# Reading a minibinder interface, mutation by mutation

The starting design is a helical minibinder of 89 residues, and its target is a PHP domain-containing protein from Bacteroidota.

Target sequence: MYLNTHTYYSLRYGTIPPEALLQQALSCGVTAMALTDINSTSAQLDIVRFAKKYGIKPVLGVDFRNGAQQQFVMLAQNNNALQQLNKYLSKMLHSNKFIVPERAKYIPETFVIYPFQPSI

Starting design: SRRPERAARNARRMLAENPGVGANSLFIFLAVIAIELGDSELQKAFKGVIEESITIDDAERLLEELVRRGPERLRPVFEEALEIVRSVR

This is the structural model for those sequences.
Amino acid sequence: MYLNTHTYYSLRYGTIPPEALLQQALSCGVTAMALTDINSTSAQLDIVRFAKKYGIKPVLGVDFRNGAQQQFVMLAQNNNALQQLNKYLSKMLHSNKFIVPERAKYIPETFVIYPFQPSI
Amino acid sequence: SRRPERAARNARRMLAENPGVGANSLFIFLAVIAIELGDSELQKAFKGVIEESITIDDAERLLEELVRRGPERLRPVFEEALEIVRSVR
């Protein structure tokens, strides 16, 4: 029951890999998961507590969206990168109009994952 | 030493209770692997591809290279990812 609140923010929006891929990764000793929320950092402490409870190594980040349209996902490689990522989101949230650009700002030690390009 | 099997069981239970896969969840997970391992060559390989606006063909080429020349320990992961990419064509 308590899981549903945290997993709703982190897992509902496609941070969970396909089952077969997760199975292969776990059999190779990989226990990390991307745990993100849409245009938000407010759940990050709860996400970390959840991951610790289940022996999962959290990789934190943000799912940046304009409405229903995902622009990119940004993941932090370390805590310093996470702080810069959170500042980036915060500046956008405090601007006159919240608009996420199609191309992410460069932040060292982050990964940016764009949606698939449709075939031409 | 502690086995990852307990963590695996917990993660599968989470996923079973909260199914949901976005179109790019594959590459998000591959980036997680690169981050967890701390392998700078693997990180460079992923950044050179996934931080562009990529096509399914680009994804297939990256994964084919990783199956051939990537870390042997992770070959089953890369093969499964390649199978997924080929299935969405």
């Amino acid at each position: 029951m308590y899981l549903n609140t945290h997993t709703y923010y982190s897992l509902r929006y496609g941070t969970i890999p396909p089952e077969a891929l997760l199975q292969q990764a776990l059999s190779c000793g990989v226990t990390a998961m991307a745990l993100t929320d849409i245009n938000s950092t407010s759940a990050q402490l709860d996400i970390v507590r959840f991951a610790k409870k289940y022996g999962i190594k959290p990789v934190l980040g943000v799912d940046f969206r304009n409405g229903a349209q995902q622009q990119f996902v940004m993941l932090a490689q370390n805590n310093n990168a996470l702080q810069q990522l959170n500042k980036y989101l915060s500046k956008m949230l405090h601007s006159n109009k919240f608009i996420v650009p199609e191309r992410a700002k460069y932040i060292p030690e982050t990964f940016v994952i764009y949606p698939f390009q449709p075939s031409i | 030493s502690r086995r990852p099997e307990r963590a695996a069981r917990n993660a599968r239970r989470m996923l079973a209770e909260n199914p949901g896969v976005g179109a790019n969840s594959l590459f998000i997970f591959l980036a997680v692997i690169a981050i967890e391992l701390g392998d700078s060559e693997l990180q460079k390989a992923f950044k050179g591809v996934i931080e562009e606006s990529i096509t399914i063909d680009d994804a297939e080429r990256l994964l084919e290279e990783l199956v051939r020349r990537g870390p042997e320990r992770l070959r089953p992961v890369f093969e499964e990812a390649l199978e997924i990419v080929r299935s969405v064509r």

The binder's second helix lies against target strand residues including Val59, Phe111 and Ile113. Its third helix and the following loop run along the target from Thr110 to Gln117, while its fifth helix rests near Leu21 and Cys28.

All structures and binding effects here are computed, not measured. Each step is compared with the working design, the best so far.

## 1. Binder position 52

How would binding shift if the binder took on Glu52 to Asp? It would probably not shift. Either acid on the third helix only grazes target Arg103 and Tyr114, so shortening it seems to cost little. Glu52 stays.

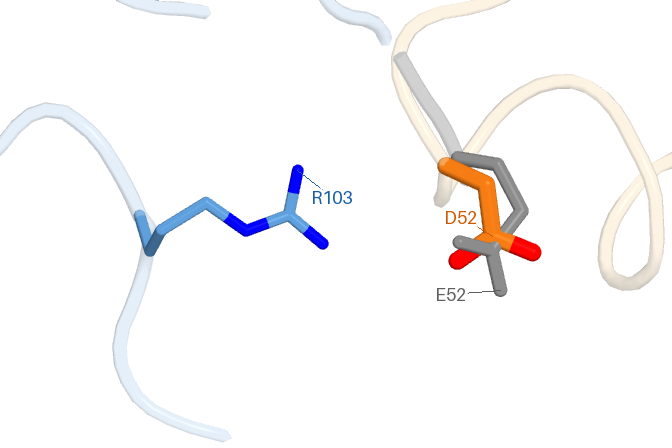
Glu52 to Asp near target Arg103, with the old side chain gray, the new one orange and target residues blue. Dashes in these pictures mark polar contacts in a single prediction; some don't hold up in repeat predictions, and the text doesn't count them.

## 2. Binder position 81

Could Ala81 to Pro weaken the interaction? Yes, it likely weakens it greatly. Alanine just brushes target Leu21, and with proline no reliable pose emerges. Proline lacks a backbone amide hydrogen and may disrupt the fifth helix. Ala81 stays.

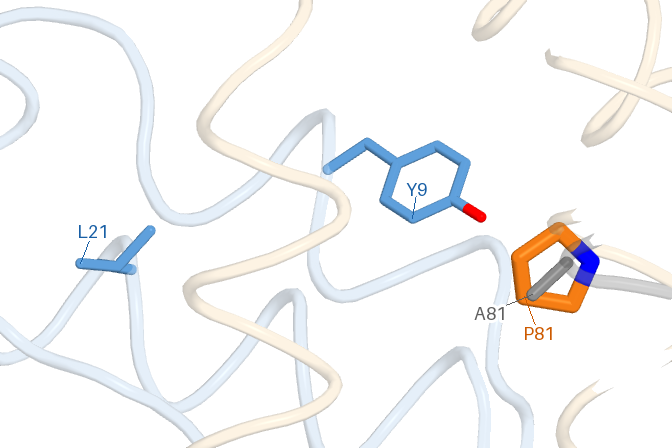
Ala81 to Pro, with target Tyr9 and Leu21.

## 3. Binder position 54

Is the Ile54 to Arg variant going to bind worse? No, it is predicted to bind far better, and becomes the working design. This loop residue gives up packing on target Phe116 and a backbone hydrogen bond with Gln117, and ends up near the like-charged Arg103.

Those changes do not explain the gain, but the accompanying repositioning may. Binder Phe29 leaves target Pro17, Leu21 and Ala25 for Thr7, while binder Ile28 reaches Tyr9.

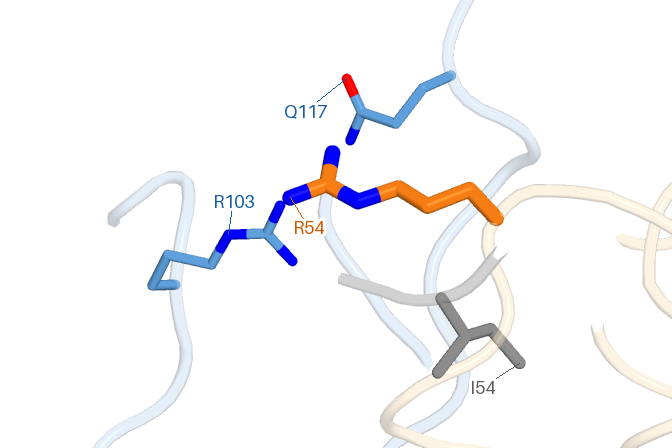
Ile54 to Arg with target Arg103 and Gln117, the old binder overlaid on the new pose.

## 4. Binder position 18

Would the Asn18 to Arg variant bind less well than the working design? Yes, the prediction is weaker binding, so it is set aside. Neither loop residue holds a steady target contact, leaving the cause unclear. The pose does move, returning binder Phe29 to target Pro17 and Leu21.

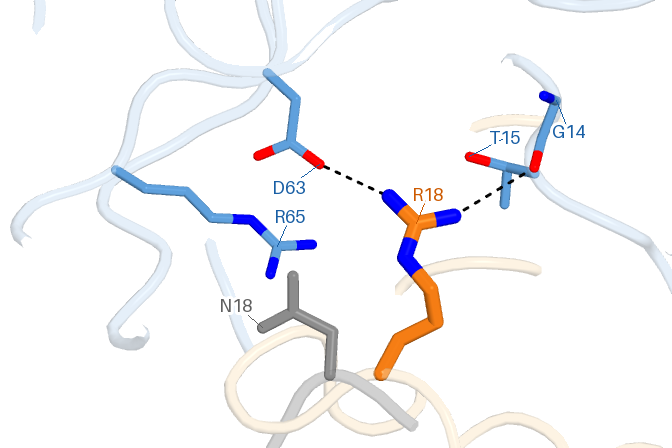
Asn18 to Arg with target Gly14, Thr15, Asp63 and Arg65, the old binder overlaid on the new pose.

## 5. Binder position 27

How would binding respond to Phe27 to Lys? It would probably strengthen, and the mutation is kept. On the second helix, lysine preserves phenylalanine's packing against target Ile113 and Phe116 and adds a hydrogen bond to the Tyr114 backbone. A greasy stem with a polar tip appears to suit this spot. As the pose adjusts, binder Asn24 also bonds to the target's Phe116 backbone.

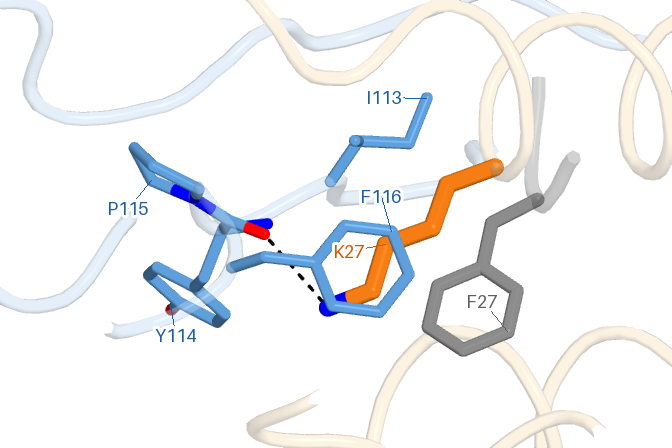
Phe27 to Lys, with target Ile113, Tyr114, Pro115 and Phe116.

## 6. Binder position 47

Could Lys47 to Ile weaken the interaction? Yes, a large loss is predicted. Both residues pack on target Phe111 from the third helix, but isoleucine cannot make lysine's hydrogen bonds to Gln77 and the Thr110 backbone. Packing alone seems insufficient, and Lys47 stays.

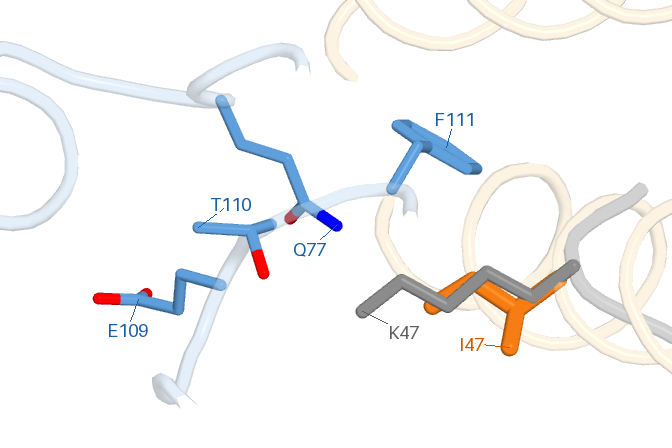
Lys47 to Ile, with target Gln77, Glu109, Thr110 and Phe111.

## 7. Binder positions 27, 47 and 55

Is a variant with Lys27 to Met, Lys47 to Tyr and Thr55 to Ser going to bind worse? Yes, far worse in the model, so none is kept. Met27 retains only target Phe116, and Tyr47 only Phe111. Loop residue 55 is marginal either way. Losing both lysines' hydrogen bonds is a plausible cause, though the effects cannot be separated here.

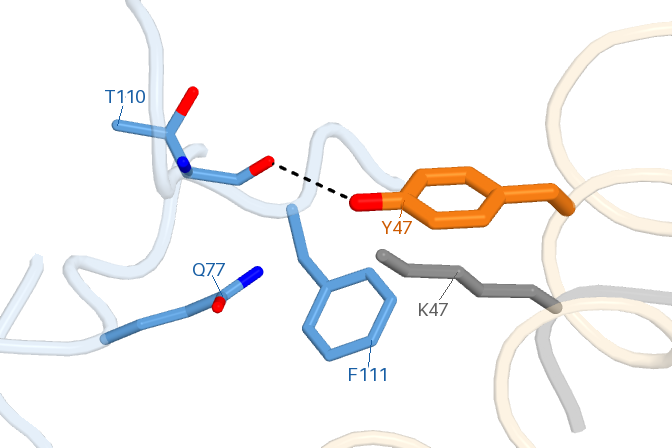
Lys47 to Tyr with target Gln77, Thr110 and Phe111, the old binder overlaid on the new pose.

## 8. Binder position 34

Would the Ala34 to Lys variant bind less well? Yes, it is expected to bind much less well, with no dependable pose. Alanine on the second helix packs against target Phe111, where a long, charged side chain may not fit. Ala34 stays.

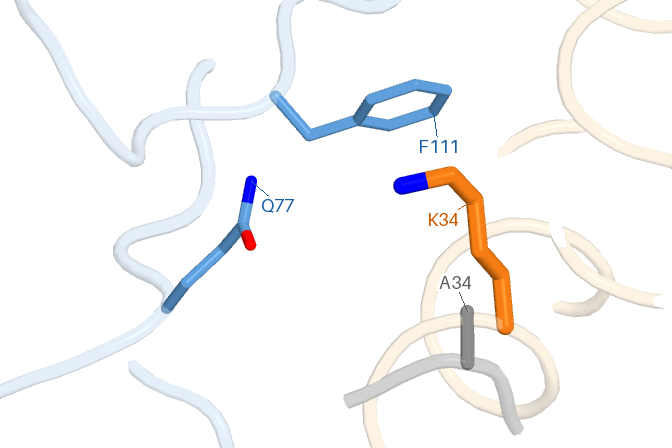
Ala34 to Lys, with target Gln77 and Phe111.

## 9. Binder positions 2, 31 and 80

How would binding shift with Arg2 to Gly, Ala31 to Val and Glu80 to Asp? It would likely weaken, and all three are dropped. Position 2 has no steady contact, and position 80 loses a faint one with target Asn4. Val31 adds target Leu75 and Ile113 to alanine's Phe111 contact, but binder Val32 loses Val59 and binder Lys47 loses Gln77. Crowding is possible, although no single mutation can be blamed.

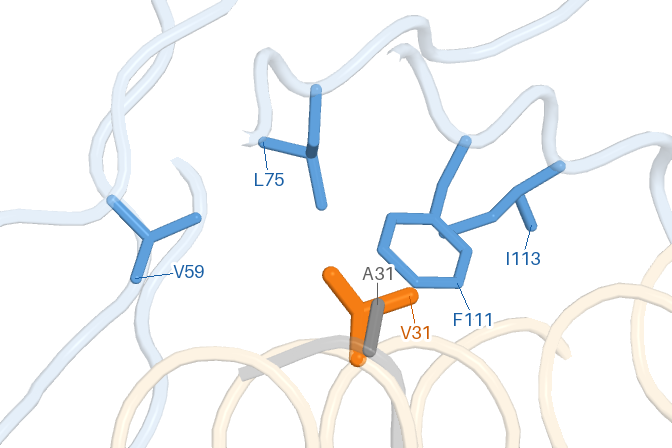
Ala31 to Val, with target Val59, Leu75, Phe111 and Ile113.

## 10. Binder position 47

Could Lys47 to Tyr alone weaken the interaction? Yes, it likely does. Like isoleucine, tyrosine keeps the packing on target Phe111 but loses the bonds to Gln77 and Thr110. Its hydroxyl apparently cannot stand in for lysine's flexible, charged tip, so Lys47 stays.

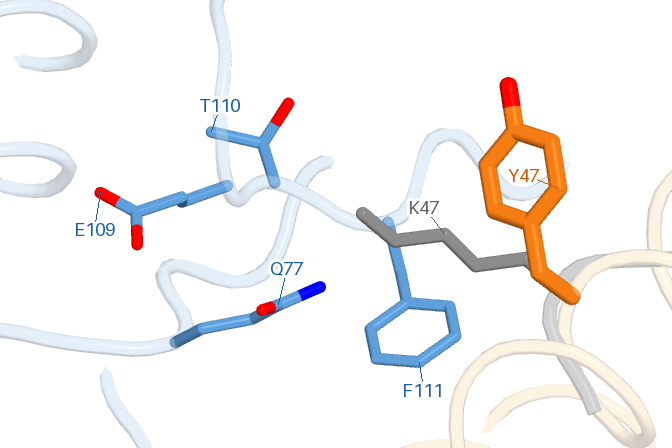
Lys47 to Tyr, with target Gln77, Glu109, Thr110 and Phe111.

## 11. Binder positions 7, 18 and 43

Is a variant with Ala7 to Gly, Asn18 to Arg and Gln43 to Lys going to bind worse? No, it is predicted to bind better, and all three enter the working design. Position 7 has no steady contact, and position 18 loses its light touch on target Arg12 and Tyr13. Position 43 still packs on Phe111 but, like binder Lys47, stops bonding to Gln77.

In the adjusted pose, binder Glu51 packs on target Val112 and bonds to its backbone, which may help. No one mutation earns the credit, and Arg18 alone was unfavorable in an earlier design.

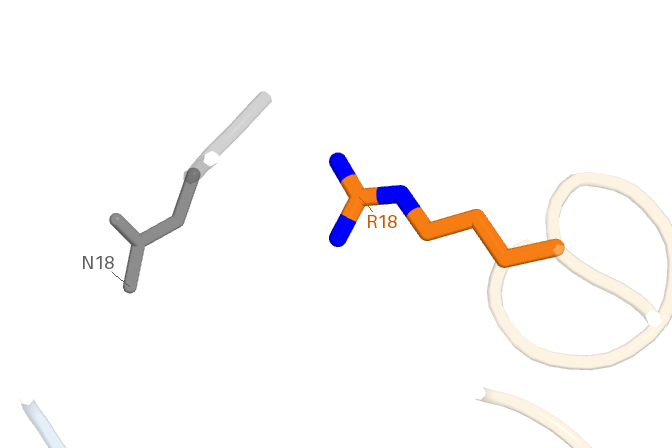
Asn18 to Arg, the old binder overlaid on the new pose, with no target residue close enough to draw.

## 12. Binder position 29

Would the Phe29 to Leu variant bind less well? No, it should bind about as well. Leucine gives up the ring's packing on target Thr7, suggesting that this second-helix contact contributes little. Phe29 stays.

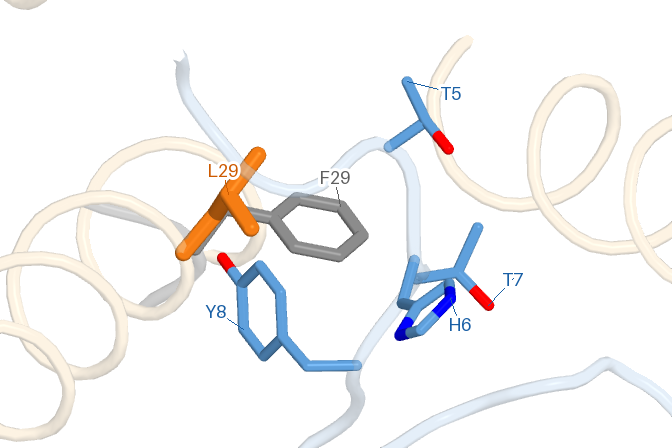
Phe29 to Leu, with target Thr5, His6, Thr7 and Tyr8.

## 13. Binder position 27

How would binding respond to Lys27 to Phe? It would likely weaken sharply, so Lys27 stays. The binder takes a different pose, with the ring on target Phe116 but neither the Ile113 contact nor the Tyr114 hydrogen bond. This supports the inference from step 5 that the polar tip helps seat the helix.

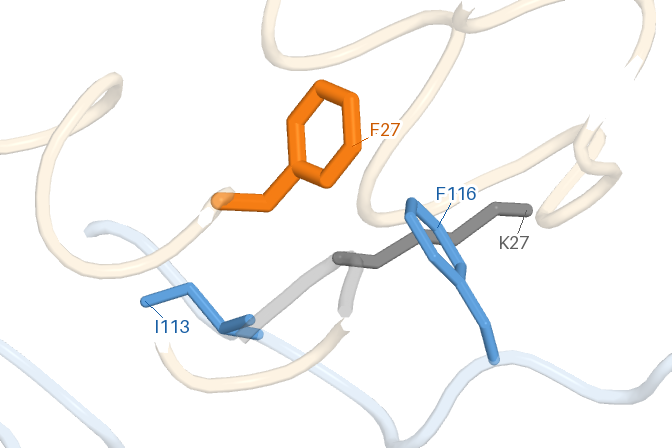
Lys27 to Phe with target Ile113 and Phe116, the old binder overlaid on the new pose.

## 14. Binder position 54

Could Arg54 to Phe weaken the interaction? Yes, greatly, according to the prediction, and Arg54 stays. By now arginine packs on target Gln117 and shares a backbone hydrogen bond with it. Phenylalanine keeps that bond but packs on Phe116, as isoleucine did. Binder Phe29 returns to target Pro17, and bonds to target Lys57 and Thr31 disappear. A hydrophobic residue here may encourage a poorer seating.

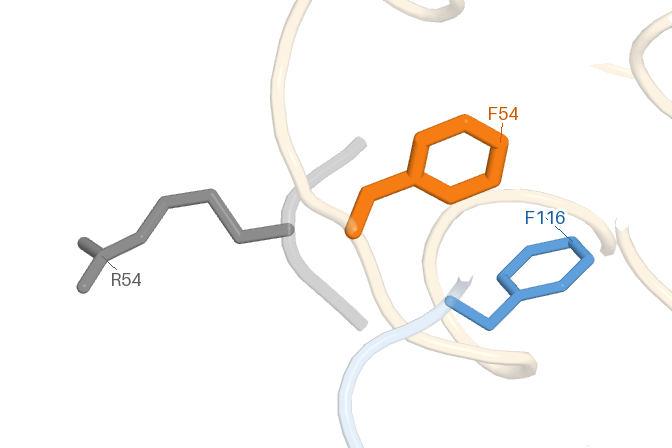
Arg54 to Phe with target Phe116, the old binder overlaid on the new pose.

## 15. Binder position 36

Is the Glu36 to Pro variant going to bind worse? Yes, it is expected to be far worse, so Glu36 stays. Glutamate bonds to target Thr31 and packs on Ala32, whereas proline only packs on Lys57. Neighboring binder Ile35 also loses its backbone bond to Lys57, perhaps because proline distorts the second helix.

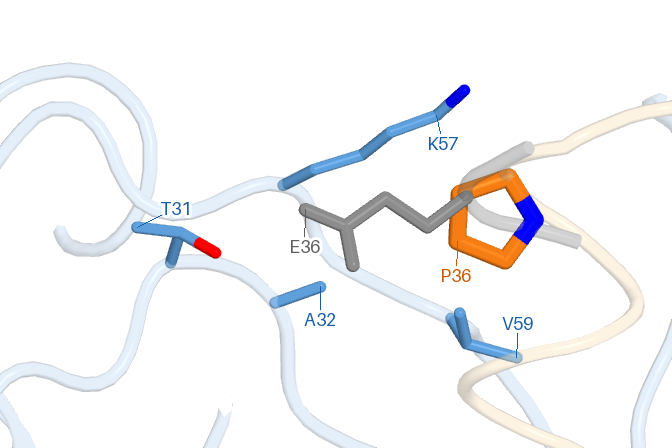
Glu36 to Pro, with target Thr31, Ala32, Lys57 and Val59.

## 16. Binder positions 33, 51 and 54

Would a variant with Ile33 to Ala, Glu51 to Tyr and Arg54 to His bind less well? Yes, much less well in the model, and none is kept. The three positions lose their packing on target Leu3, Val112 and Gln117 respectively, although hydrogen bonds to the last two survive. Binder Lys47 also loses its bond to Thr110. Any of these losses could contribute.

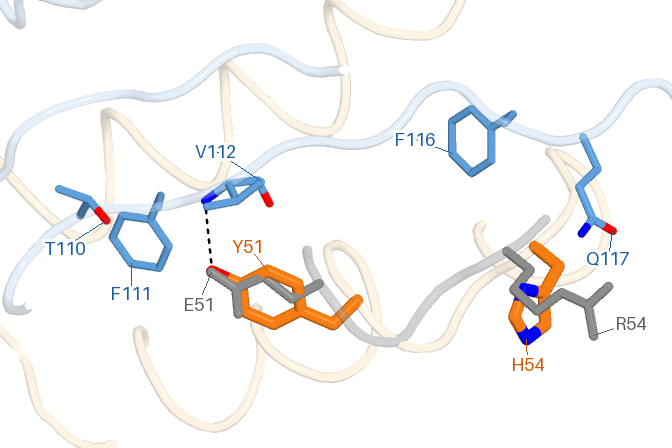
Glu51 to Tyr and Arg54 to His, with target Thr110, Phe111, Val112, Phe116 and Gln117.

## 17. Binder position 6

How would binding shift with Arg6 to Ser? It would probably stay similar. The pose moves, but neither residue on the first helix steadily touches the target, which may explain the tolerance. Arg6 stays.

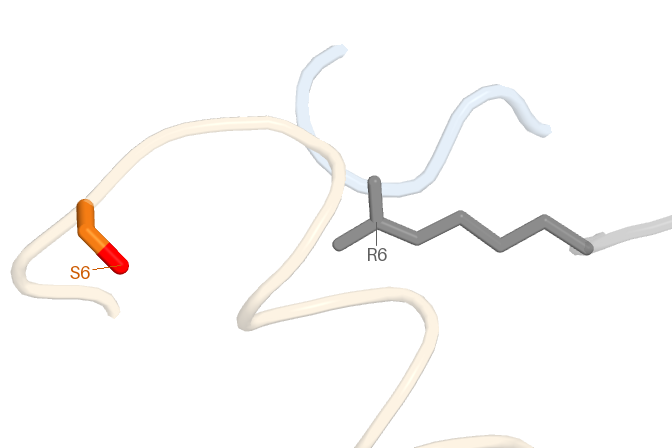
Arg6 to Ser, the old binder overlaid on the new pose, with no target residue close enough to draw.

## The resulting design

The best design overall comes from step 11 and carries Gly7, Arg18, Lys27, Lys43 and Arg54. It is predicted to bind far better than the start, with a confidently modelled interface.

Final design: SRRPERGARNARRMLAERPGVGANSLKIFLAVIAIELGDSELKKAFKGVIEESRTIDDAERLLEELVRRGPERLRPVFEEALEIVRSVR

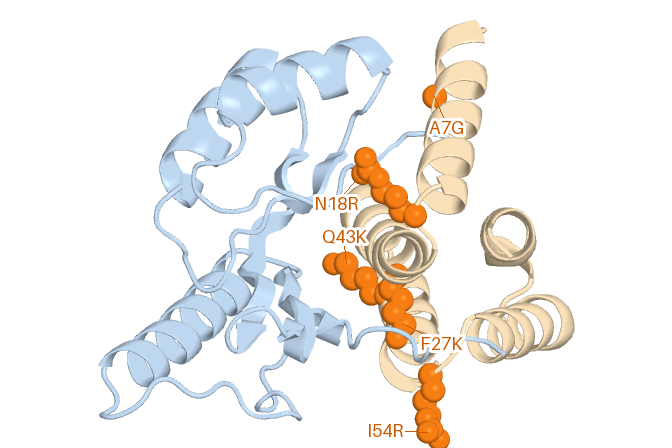
The final complex, with the target pale blue, the binder pale orange and side chains that differ from the start as orange spheres.

## What this target wants

The predictions favor a hydrophobic center: binder Ile28, Ala31, Val32, Ile35 and Ile50 together cover target Val59, Phe111 and Ile113, while Leu26 and Ile56 meet Phe116.

Around it, they favor long side chains that can both pack and hydrogen-bond. Binder Lys27 reaches the target's Tyr114 backbone, Lys47 the Thr110 backbone, Glu51 the Val112 backbone and Glu36 Thr31. The first two are best supported by single mutations. At binder position 54, arginine beside target Gln117 is preferred to isoleucine or phenylalanine.

Binder positions 6, 29 and 52 tolerate the substitutions tried. The predictions argue against replacing Lys27 or Lys47 with hydrophobic or aromatic residues, putting lysine in place of the small Ala34, and introducing proline at helical positions 36 or 81.